# Mutating a nanobody against a DUF4174 domain-containing protein

The target was a DUF4174 domain-containing protein from Alphaproteobacteria, possibly a single domain of it. The site lay mainly across its β-strands, with some loop residues.

Target sequence: MLGLAAVVAGPVLAQKTAPQGWLLQEQVMSGINDLTLAWYAPGSGDVLAAFNCQKGYSDVVFTAYTDRPKAGTKAAKLALKNGMQHVVMEAISGDMHGRYSVGGITSFQSELVDLLKGPFTILVDGVEVGRFSTTTAQKEFDRIIAACPPRAARN

Starting binder, a 125-residue nanobody: QVQLVETGGGLVQAGGSLRLSCAASGRTISTYSMAWFRQAPGTEREFVALINPDGSTLYADSVKGRFVISRDNDKNMAYLQMNSLKSEDTAIYYCGADKSSDVLRWWRGPDIDYWGQGTQVTVSS

Predicted complex (target, then binder):
């Protein structure tokens, strides 16, 4: 009767643990190898930030999920910043499951890669909306960066 | 239900221009985000451009500065003006519509509400 042991260590107990911190999901979607590296808030399990790319393509989607700003303005810029680096992208705001989202397209060029080696701040139109660190997820960041190299310069 | 029909595809020489149209029917698209995707032979569908109901736009890096997405809600239309065309722009172009404006949902693509059947664009060198 493994039912009692399964209750203690079974899949139901594993499913009760909400994801937290940076988690990398790689899956094939319609023939595309999709990589999503998302930050899950401790406790709630809400995604607060995500990087997404499709293996072999240079475009990287970055999305932040944050509190809705005062009405009447739409987001135009999304940035990631630390003491040395300031990566800016054009942004578009949206709604996802009742939550305000701000997303943009960037690439894993050297400035962004260097920024992702440590702590960084997310800015929406210059206003800080979150702080994150990569120190517990360096392998995951290395994997998504390697999967989606930036576009080579054209001659 | 919304039905989307793309038109305006064709053969064009490199450096040329085309304007694609996406005609929507069944209901007004004024509250929908609209997007263009493309698929070249032997590849998967890739994001090209997105326009929200408020007119905000986002472009894939490969088309930024060359392509312009627009909409005309009174005519229930979305458009893609394609300039400075390159051979790598050769693809079937698809119009999509969805109530969500979330970039990640659009980027990943497969679960958005409505798709058109596509129009072929061929760029000769």
């Amino acid at each position: 009767m493994l039912g009692l042991a399964a209750v203690v260590a079974g899949p139901v107990l594993a499913q009760k643990t909400a994801p937290q911190g940076w988690l990398l999901q790689e899956q094939v979607m319609s023939g595309i190898n999709d990589l999503t590296l998302a930050w899950y808030a401790p406790g709630s399990g809400d995604v607060l930030a995500a990087f997404n790319c499709q293996k072999g393509y240079s475009d990287v989607v970055f999305t932040a999920y944050t509190d809705r700003p005062k009405a009447g303005t739409k987001a135009a810029k999304l940035a990631l910043k630390n003491g040395m680096q300031h990566v800016v992208m054009e942004a578009i705001s949206g709604d996802m499951h009742g939550r305000y989202s701000v997303g943009g397209i960037t690439s894993f060029q050297s400035e962004l890669v260097d920024l992702l080696k440590g702590p960084f701040t997310i800015l929406v139109d210059g206003v800080e909306v979150g702080r994150f660190s990569t120190t517990t997820a360096q392998k995951e960041f290395d994997r998504i960066i390697a999967a989606c190299p930036p576009r080579a310069a054209r001659n | 239900q919304v039905q989307l029909v793309e038109t305006g595809g064709g053969l064009v020489q490199a450096g040329g221009s085309l304007r694609l149209s996406c005609a929507a029917s069944g209901r007004t698209i004024s509250t929908y985000s609209m997007a263009w995707f493309r698929q070249a032979p032997g590849t998967e569908r890739e994001f090209v451009a997105l326009i929200n109901p408020d007119g905000s736009t986002l472009y894939a890096d490969s088309v930024k500065g060359r392509f312009v997405i627009s909409r005309d809600n009174d005519k229930n239309m979305a458009y893609l003006q394609m300039n400075s065309l390159k051979s790598e722009d050769t693809a079937i172009y698809y119009c999509g519509a969805d109530k969500s404006s979330d970039v990640l949902r659009w980027w990943r693509g497969p679960d958005i509400d409505y798709w058109g059947q596509g129009t072929q664009v061929t760029v000769s060198s």

All structures and binding outcomes here were computed predictions, not measurements. Each variant was made from and compared with the parent sequence, the best design up to that point. Numbering is sequential along each chain, and target residues are always labelled as such.

## D102I

The binder with D102I was predicted to be a far weaker hit than the parent sequence. In CDR3, D102 had hydrogen-bonded to target Y65 and S101 and rested against target Y65 and M96. Isoleucine touched only target D95. Its side chain cannot form hydrogen bonds, which probably explained the loss.

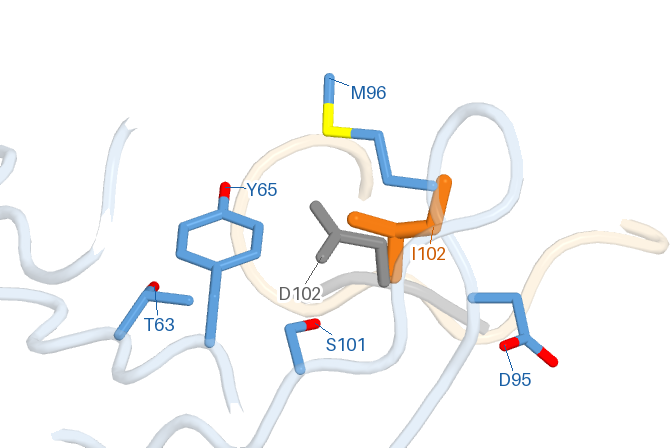
D102I near target T63, Y65, D95, M96 and S101, with the old side chain gray, the new one orange and target residues blue. Dashes in these pictures mark polar contacts in a single prediction; some don't hold up in repeat predictions, and the text doesn't count them.

## L58P + S100T + V103T

For this variant, predicted affinity fell steeply. L58 in CDR2 had covered target I92, G104 and I105. In CDR3, S100 had bonded to the backbone of target D95, and V103 had contacted target V61, I92 and G103. The variant could not be placed reliably, and no single mutation could be blamed.

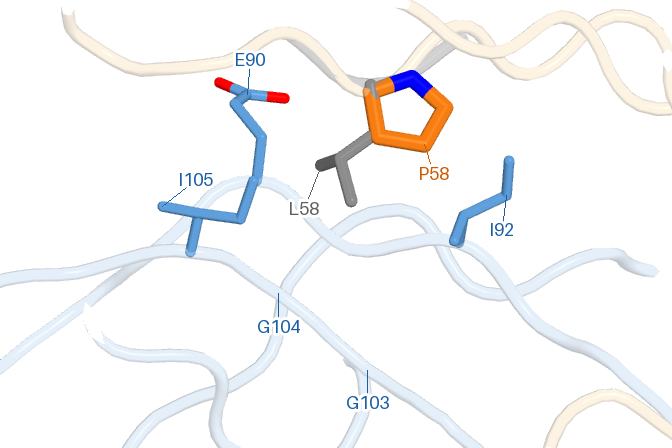
L58P laid onto the parent pose, near target I92, G104 and I105.

## V103N

V103N pushed modelled binding sharply downward, leaving no dependable bound structure. Valine had sat against the nonpolar patch of target V61, I92 and G103. An amide there would probably shed water without finding hydrogen-bond partners in return.

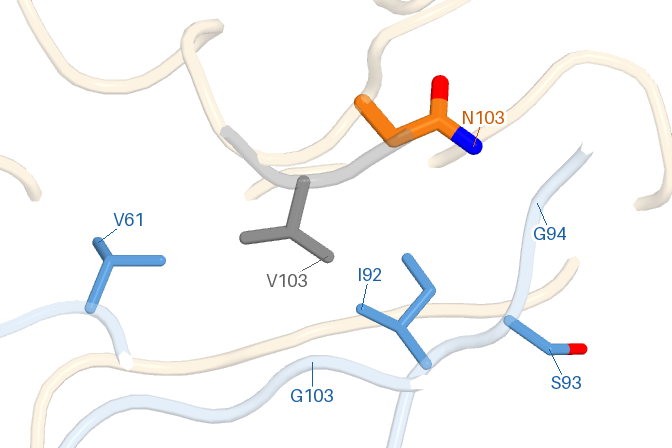
V103N near target V61, I92 and G103.

## L58K

L58K appeared to hurt predicted binding badly. The variant's placement was uncertain, but lysine presumably brought a charge to where leucine had met the hydrophobic target residues I92 and I105.

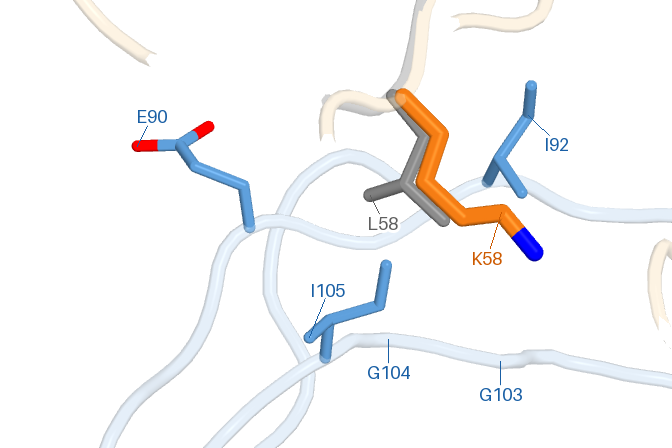
L58K laid onto the parent pose, near target E90, I92 and I105.

## D54L + Y59F + D102S

Given these mutations, computed binding dropped greatly. In CDR2, the D54 backbone had bonded to target K74, while Y59 had only grazed target I105. No trustworthy pose emerged. Shortening D102 may have broken its bonds to target Y65 and S101, although that effect was not isolated.

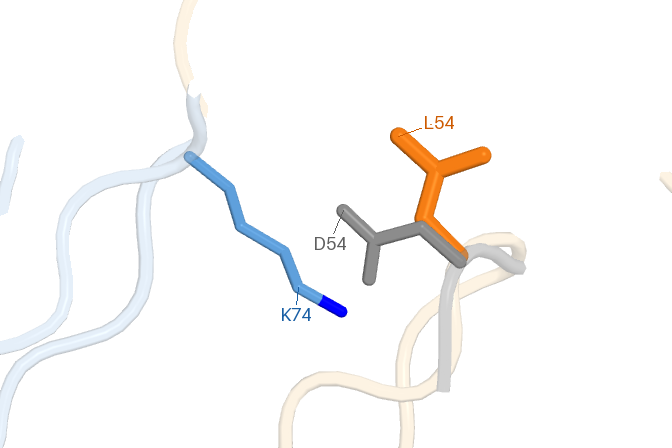
D54L laid onto the parent pose, beside target K74.

## R108Y

The binder was changed by R108Y, and a predicted impairment followed. This CDR3 arginine had formed a salt bridge with target D34. Tyrosine still touched that residue and hydrogen-bonded to target N52, but apparently could not replace the charge pairing. Bonds to the backbone of target S93 and D95 also disappeared.

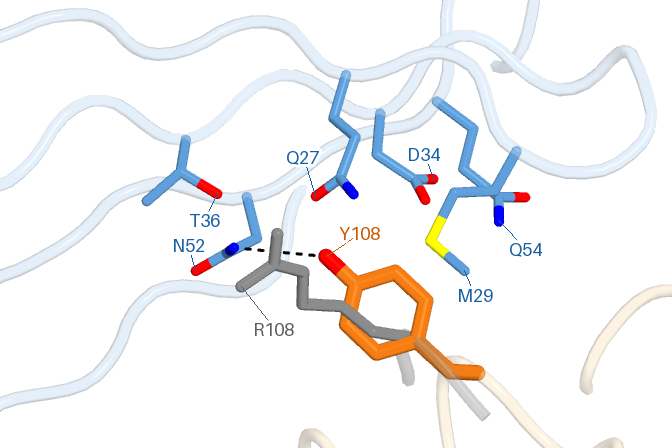
R108Y near target Q27, D34 and N52.

## T57P + L58D + Y59F

The binder with these CDR2 mutations was a far weaker predicted hit, with no reliable pose. T57 and Y59 had merely brushed target I92 and I105, respectively, whereas L58 had packed against both. A carboxylate on this patch was a plausible cause, though proline might also have distorted the backbone.

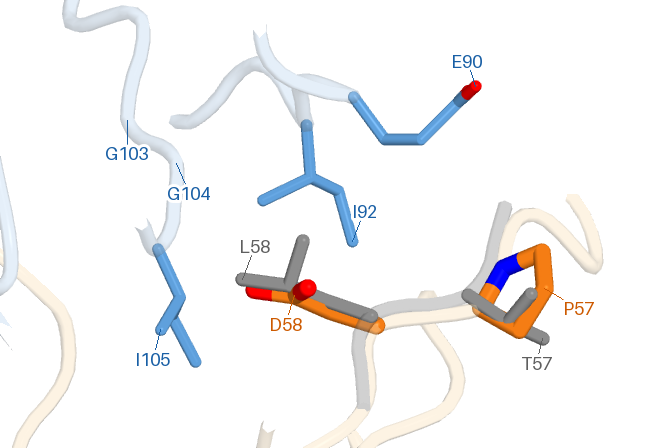
L58D and T57P laid onto the parent pose, near target E90, I92 and I105.

## L58Q

For L58Q, expected affinity fell far below that of the parent sequence, and the binding geometry was unresolved. Glutamine is polar but neutral, so charge alone seemed not to explain L58K. Both results suggested that target I92 and I105 needed a hydrophobic partner.

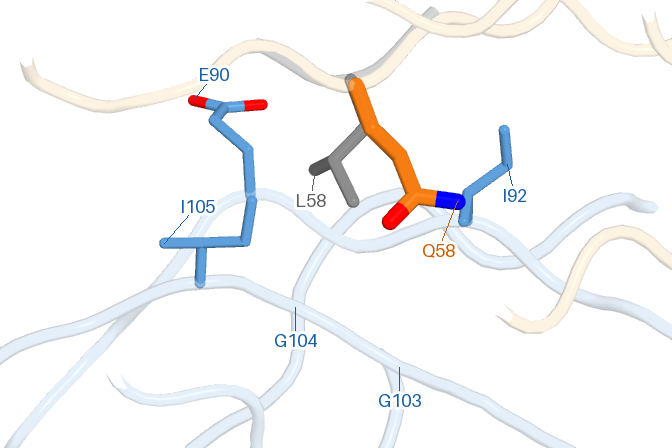
L58Q laid onto the parent pose, near target I92, G104 and I105.

## W107S

W107S pushed predicted binding upward, and the variant became the parent sequence. The CDR3 tryptophan had lain against target N52, D59, V61 and I105. Serine retained the hydrogen bond to target N52 and the contact with target V61, while binder R105 gained contact with target M96. The loop may have settled more comfortably, but the contacts did not clearly explain the gain.

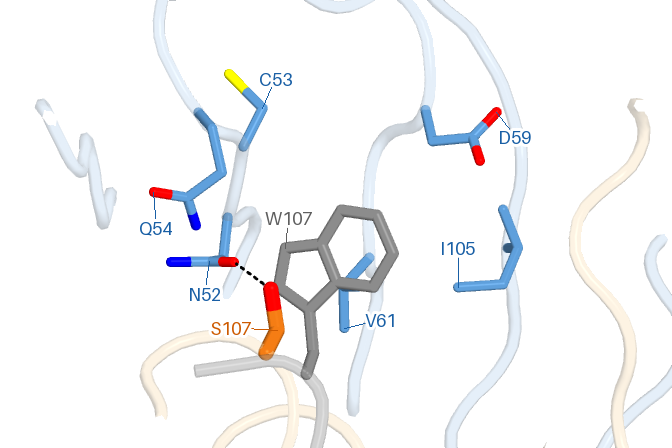
W107S near target N52, D59, V61 and I105.

## L50S + D54F + S101V

This combination seemed to hurt modelled binding severely. In CDR2, L50 had contacted target I92, and D54 target K74. Binder S101 in CDR3 had bonded to the backbone of target S93. Lost hydrophobic packing at position 50 may have contributed, but the mutations were not separated and no convincing complex was obtained.

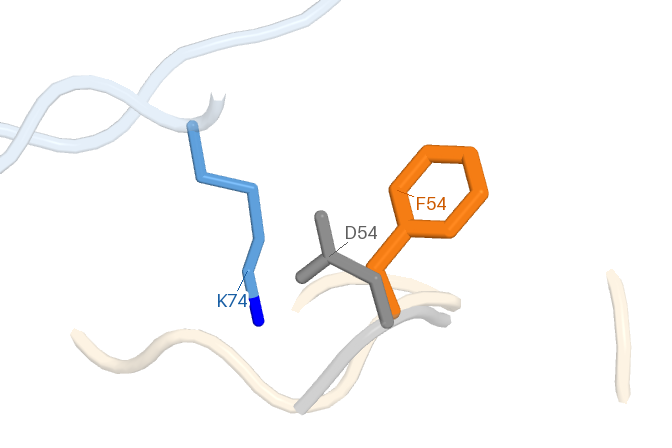
D54F laid onto the parent pose, beside target K74.

## S100A + D102N + L104V

With these CDR3 mutations, predicted binding dropped steeply and the pose became uncertain. S100 had made little contact, L104 had leaned on target N52, and D102 had bonded to target Y65 and S101. Neutral asparagine might accept those bonds less strongly, though the shorter side chain at 104 could also have mattered.

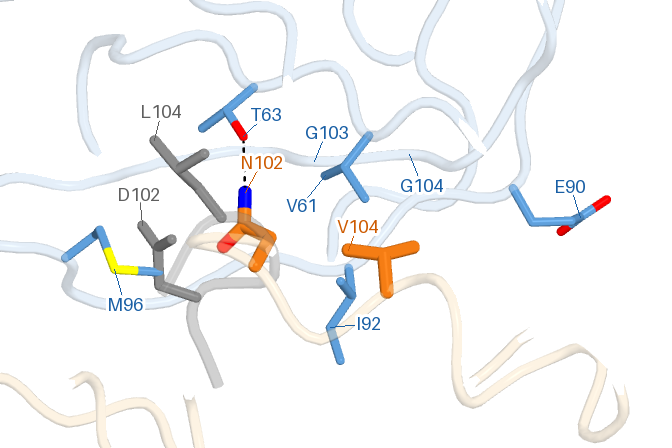
D102N and L104V with target V61, T63, I92 and M96.

## N52L + S107R + P110F

These mutations brought a predicted enhancement, and all three passed into the parent sequence. In CDR2, L52 stayed against target I92 but gave up asparagine's bond to the backbone of target S93. In CDR3, R107 kept contact with target V61 and exchanged serine's bond to target N52 for bonds to target Q54 and the backbone of target D59.

P110 had lacked a steady contact in the parent, whereas F110 lay across target M29, I32 and D34. Both the new bonds and the aromatic packing may have helped, but their shares were unknown.

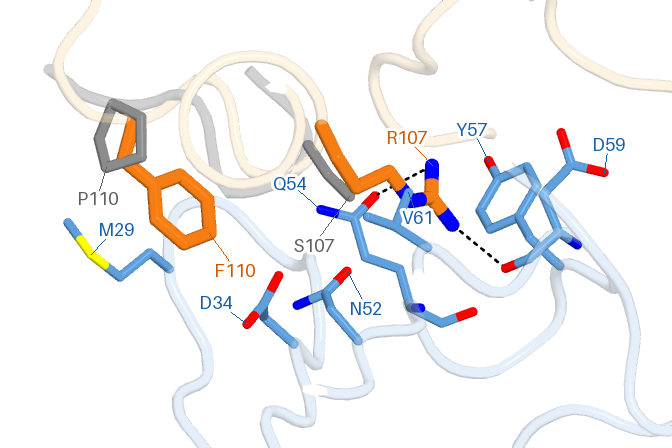
S107R and P110F near target M29, D34, Q54, D59 and V61.

## V103L

The binder with V103L was predicted to be comparable to the parent sequence, which kept valine. Leucine preserved the contacts with target V61, I92 and G103 and added target G104. Alongside V103N, this suggested that nonpolar character mattered more than exact size.

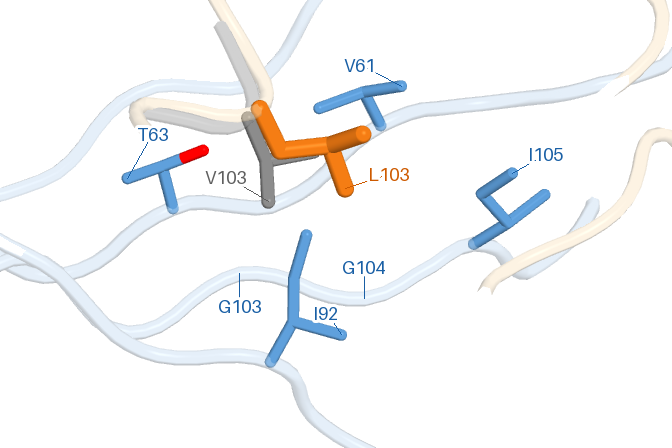
V103L near target V61, I92, G103 and G104.

## S56I

For S56I, computed affinity fell sharply. This CDR2 serine had touched target I92, and isoleucine also reached target K74 and A75. The added contacts did not explain the decline, although crowding by the branched side chain was possible.

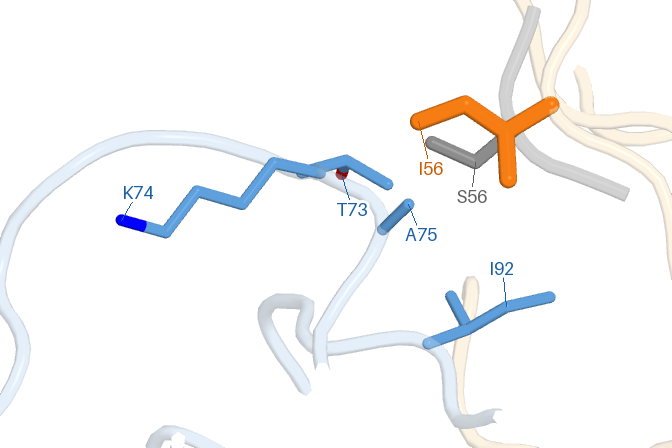
S56I near target K74, A75 and I92.

## F110R

F110R drove predicted binding far downward. Of the ring's partners, target M29, I32 and D34, arginine kept only the methionine. Binder R108 also stopped packing against target D34. A flexible, charged chain seemed a poor substitute on this partly hydrophobic surface.

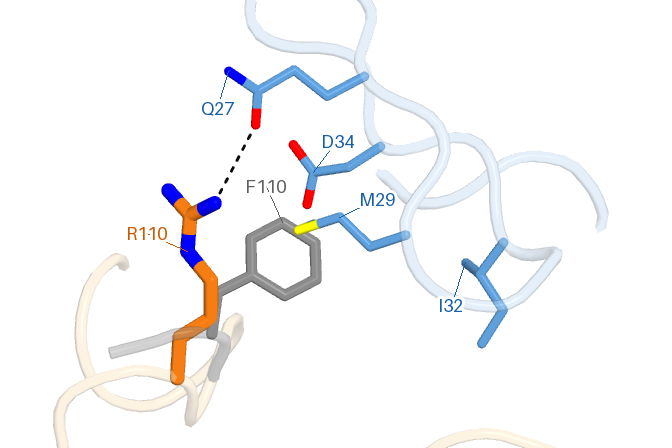
F110R near target M29, I32 and D34.

## L50I

L50I appeared to hurt modelled binding. Both isomers touched target I92, but binder E44, E46 and S56 lost their packing against target G31, Y57 and I92, respectively. Binder E46 also approached the like-charged target D59. Branching nearer the backbone may have shifted the interface.

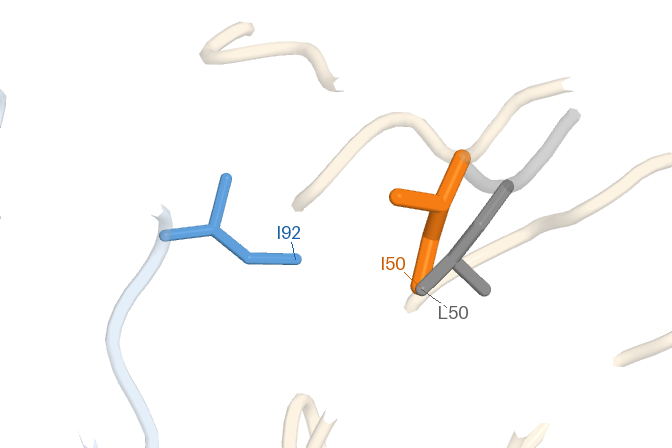
L50I beside target I92.

## L52G + D54W + S100N

Given these mutations, expected binding dropped greatly. Glycine nearly abolished leucine's contact with target I92. Where D54 had only skimmed target K74, tryptophan spread over target K74, S93, G94 and Y100, while position 100 remained marginal. Lost packing at 52 or excess bulk at 54 could have been responsible.

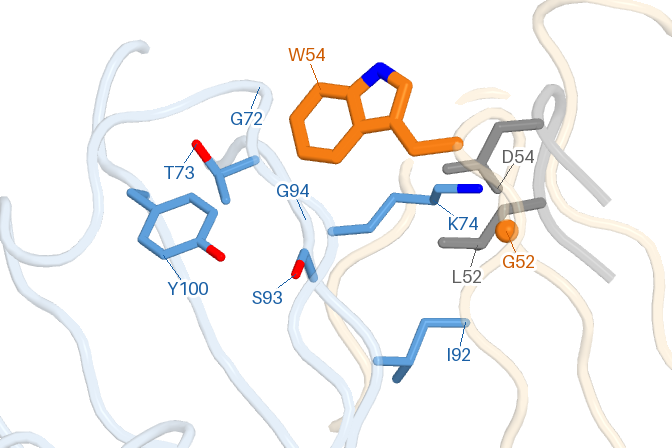
D54W and L52G near target K74, I92, S93, G94 and Y100.

## S101E

Changing the binder by S101E enhanced predicted binding, and the mutation was kept. Serine had scarcely reached target G94. Glutamate packed against it and hydrogen-bonded to the backbone of target D95, probably thanks to its greater length. Binder R107 also gained a bond to target N52, although the framework lost a bond to target Y57 and a contact with target I105.

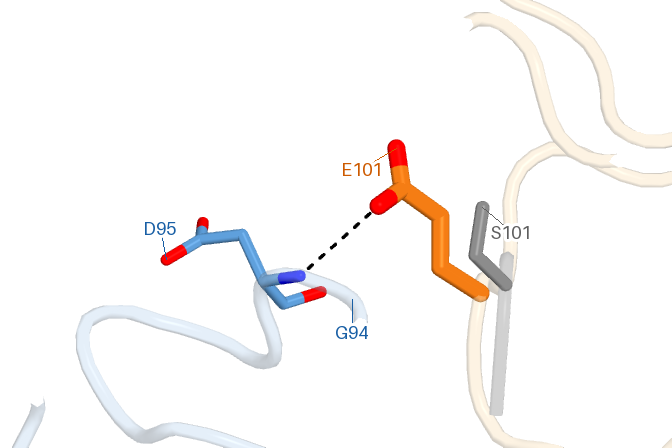
S101E near target G94 and D95.

## The final design: N52L + S101E + W107R + P110F

The S101E variant was the best overall. It had a confidently modelled interface and was predicted to bind far better than the starting nanobody.

Final sequence: QVQLVETGGGLVQAGGSLRLSCAASGRTISTYSMAWFRQAPGTEREFVALILPDGSTLYADSVKGRFVISRDNDKNMAYLQMNSLKSEDTAIYYCGADKSEDVLRWRRGFDIDYWGQGTQVTVSS

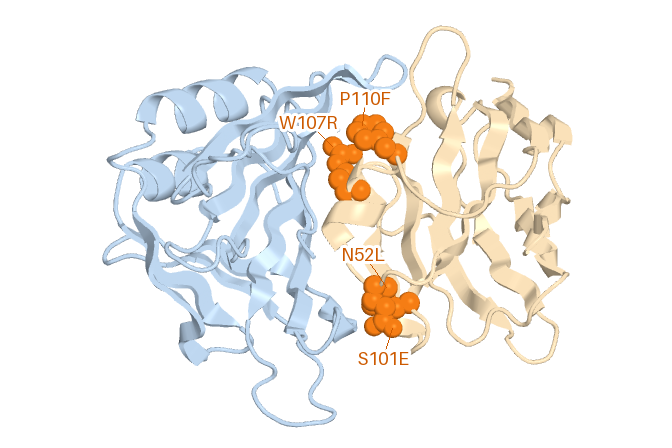
The final complex, with the target pale blue, the binder pale orange and side chains differing from the start as orange spheres.

## What this target wants from a binder

The predictions favored hydrophobic cover over target I92 and its neighbors: leucine at binder position 58 and valine or leucine at 103. Leucine was preferred to isoleucine at 50 and also served at 52, though it was never tested alone there.

Around this patch, they favored well-placed polar groups: D102 for target Y65 and S101, E101 for the backbone of target D95, and R108 for target D34. Phenylalanine at 110 suited target M29 and I32. At 107, serine outperformed tryptophan, and arginine offered further hydrogen bonds as part of a successful combination.

The predictions argued against polar residues at 58 or 103, removing the D102 carboxylate or the R108 charge, arginine at 110, and isoleucine in place of the small S56. Added bulk was no dependable route to better predicted binding, even when it touched more of the target.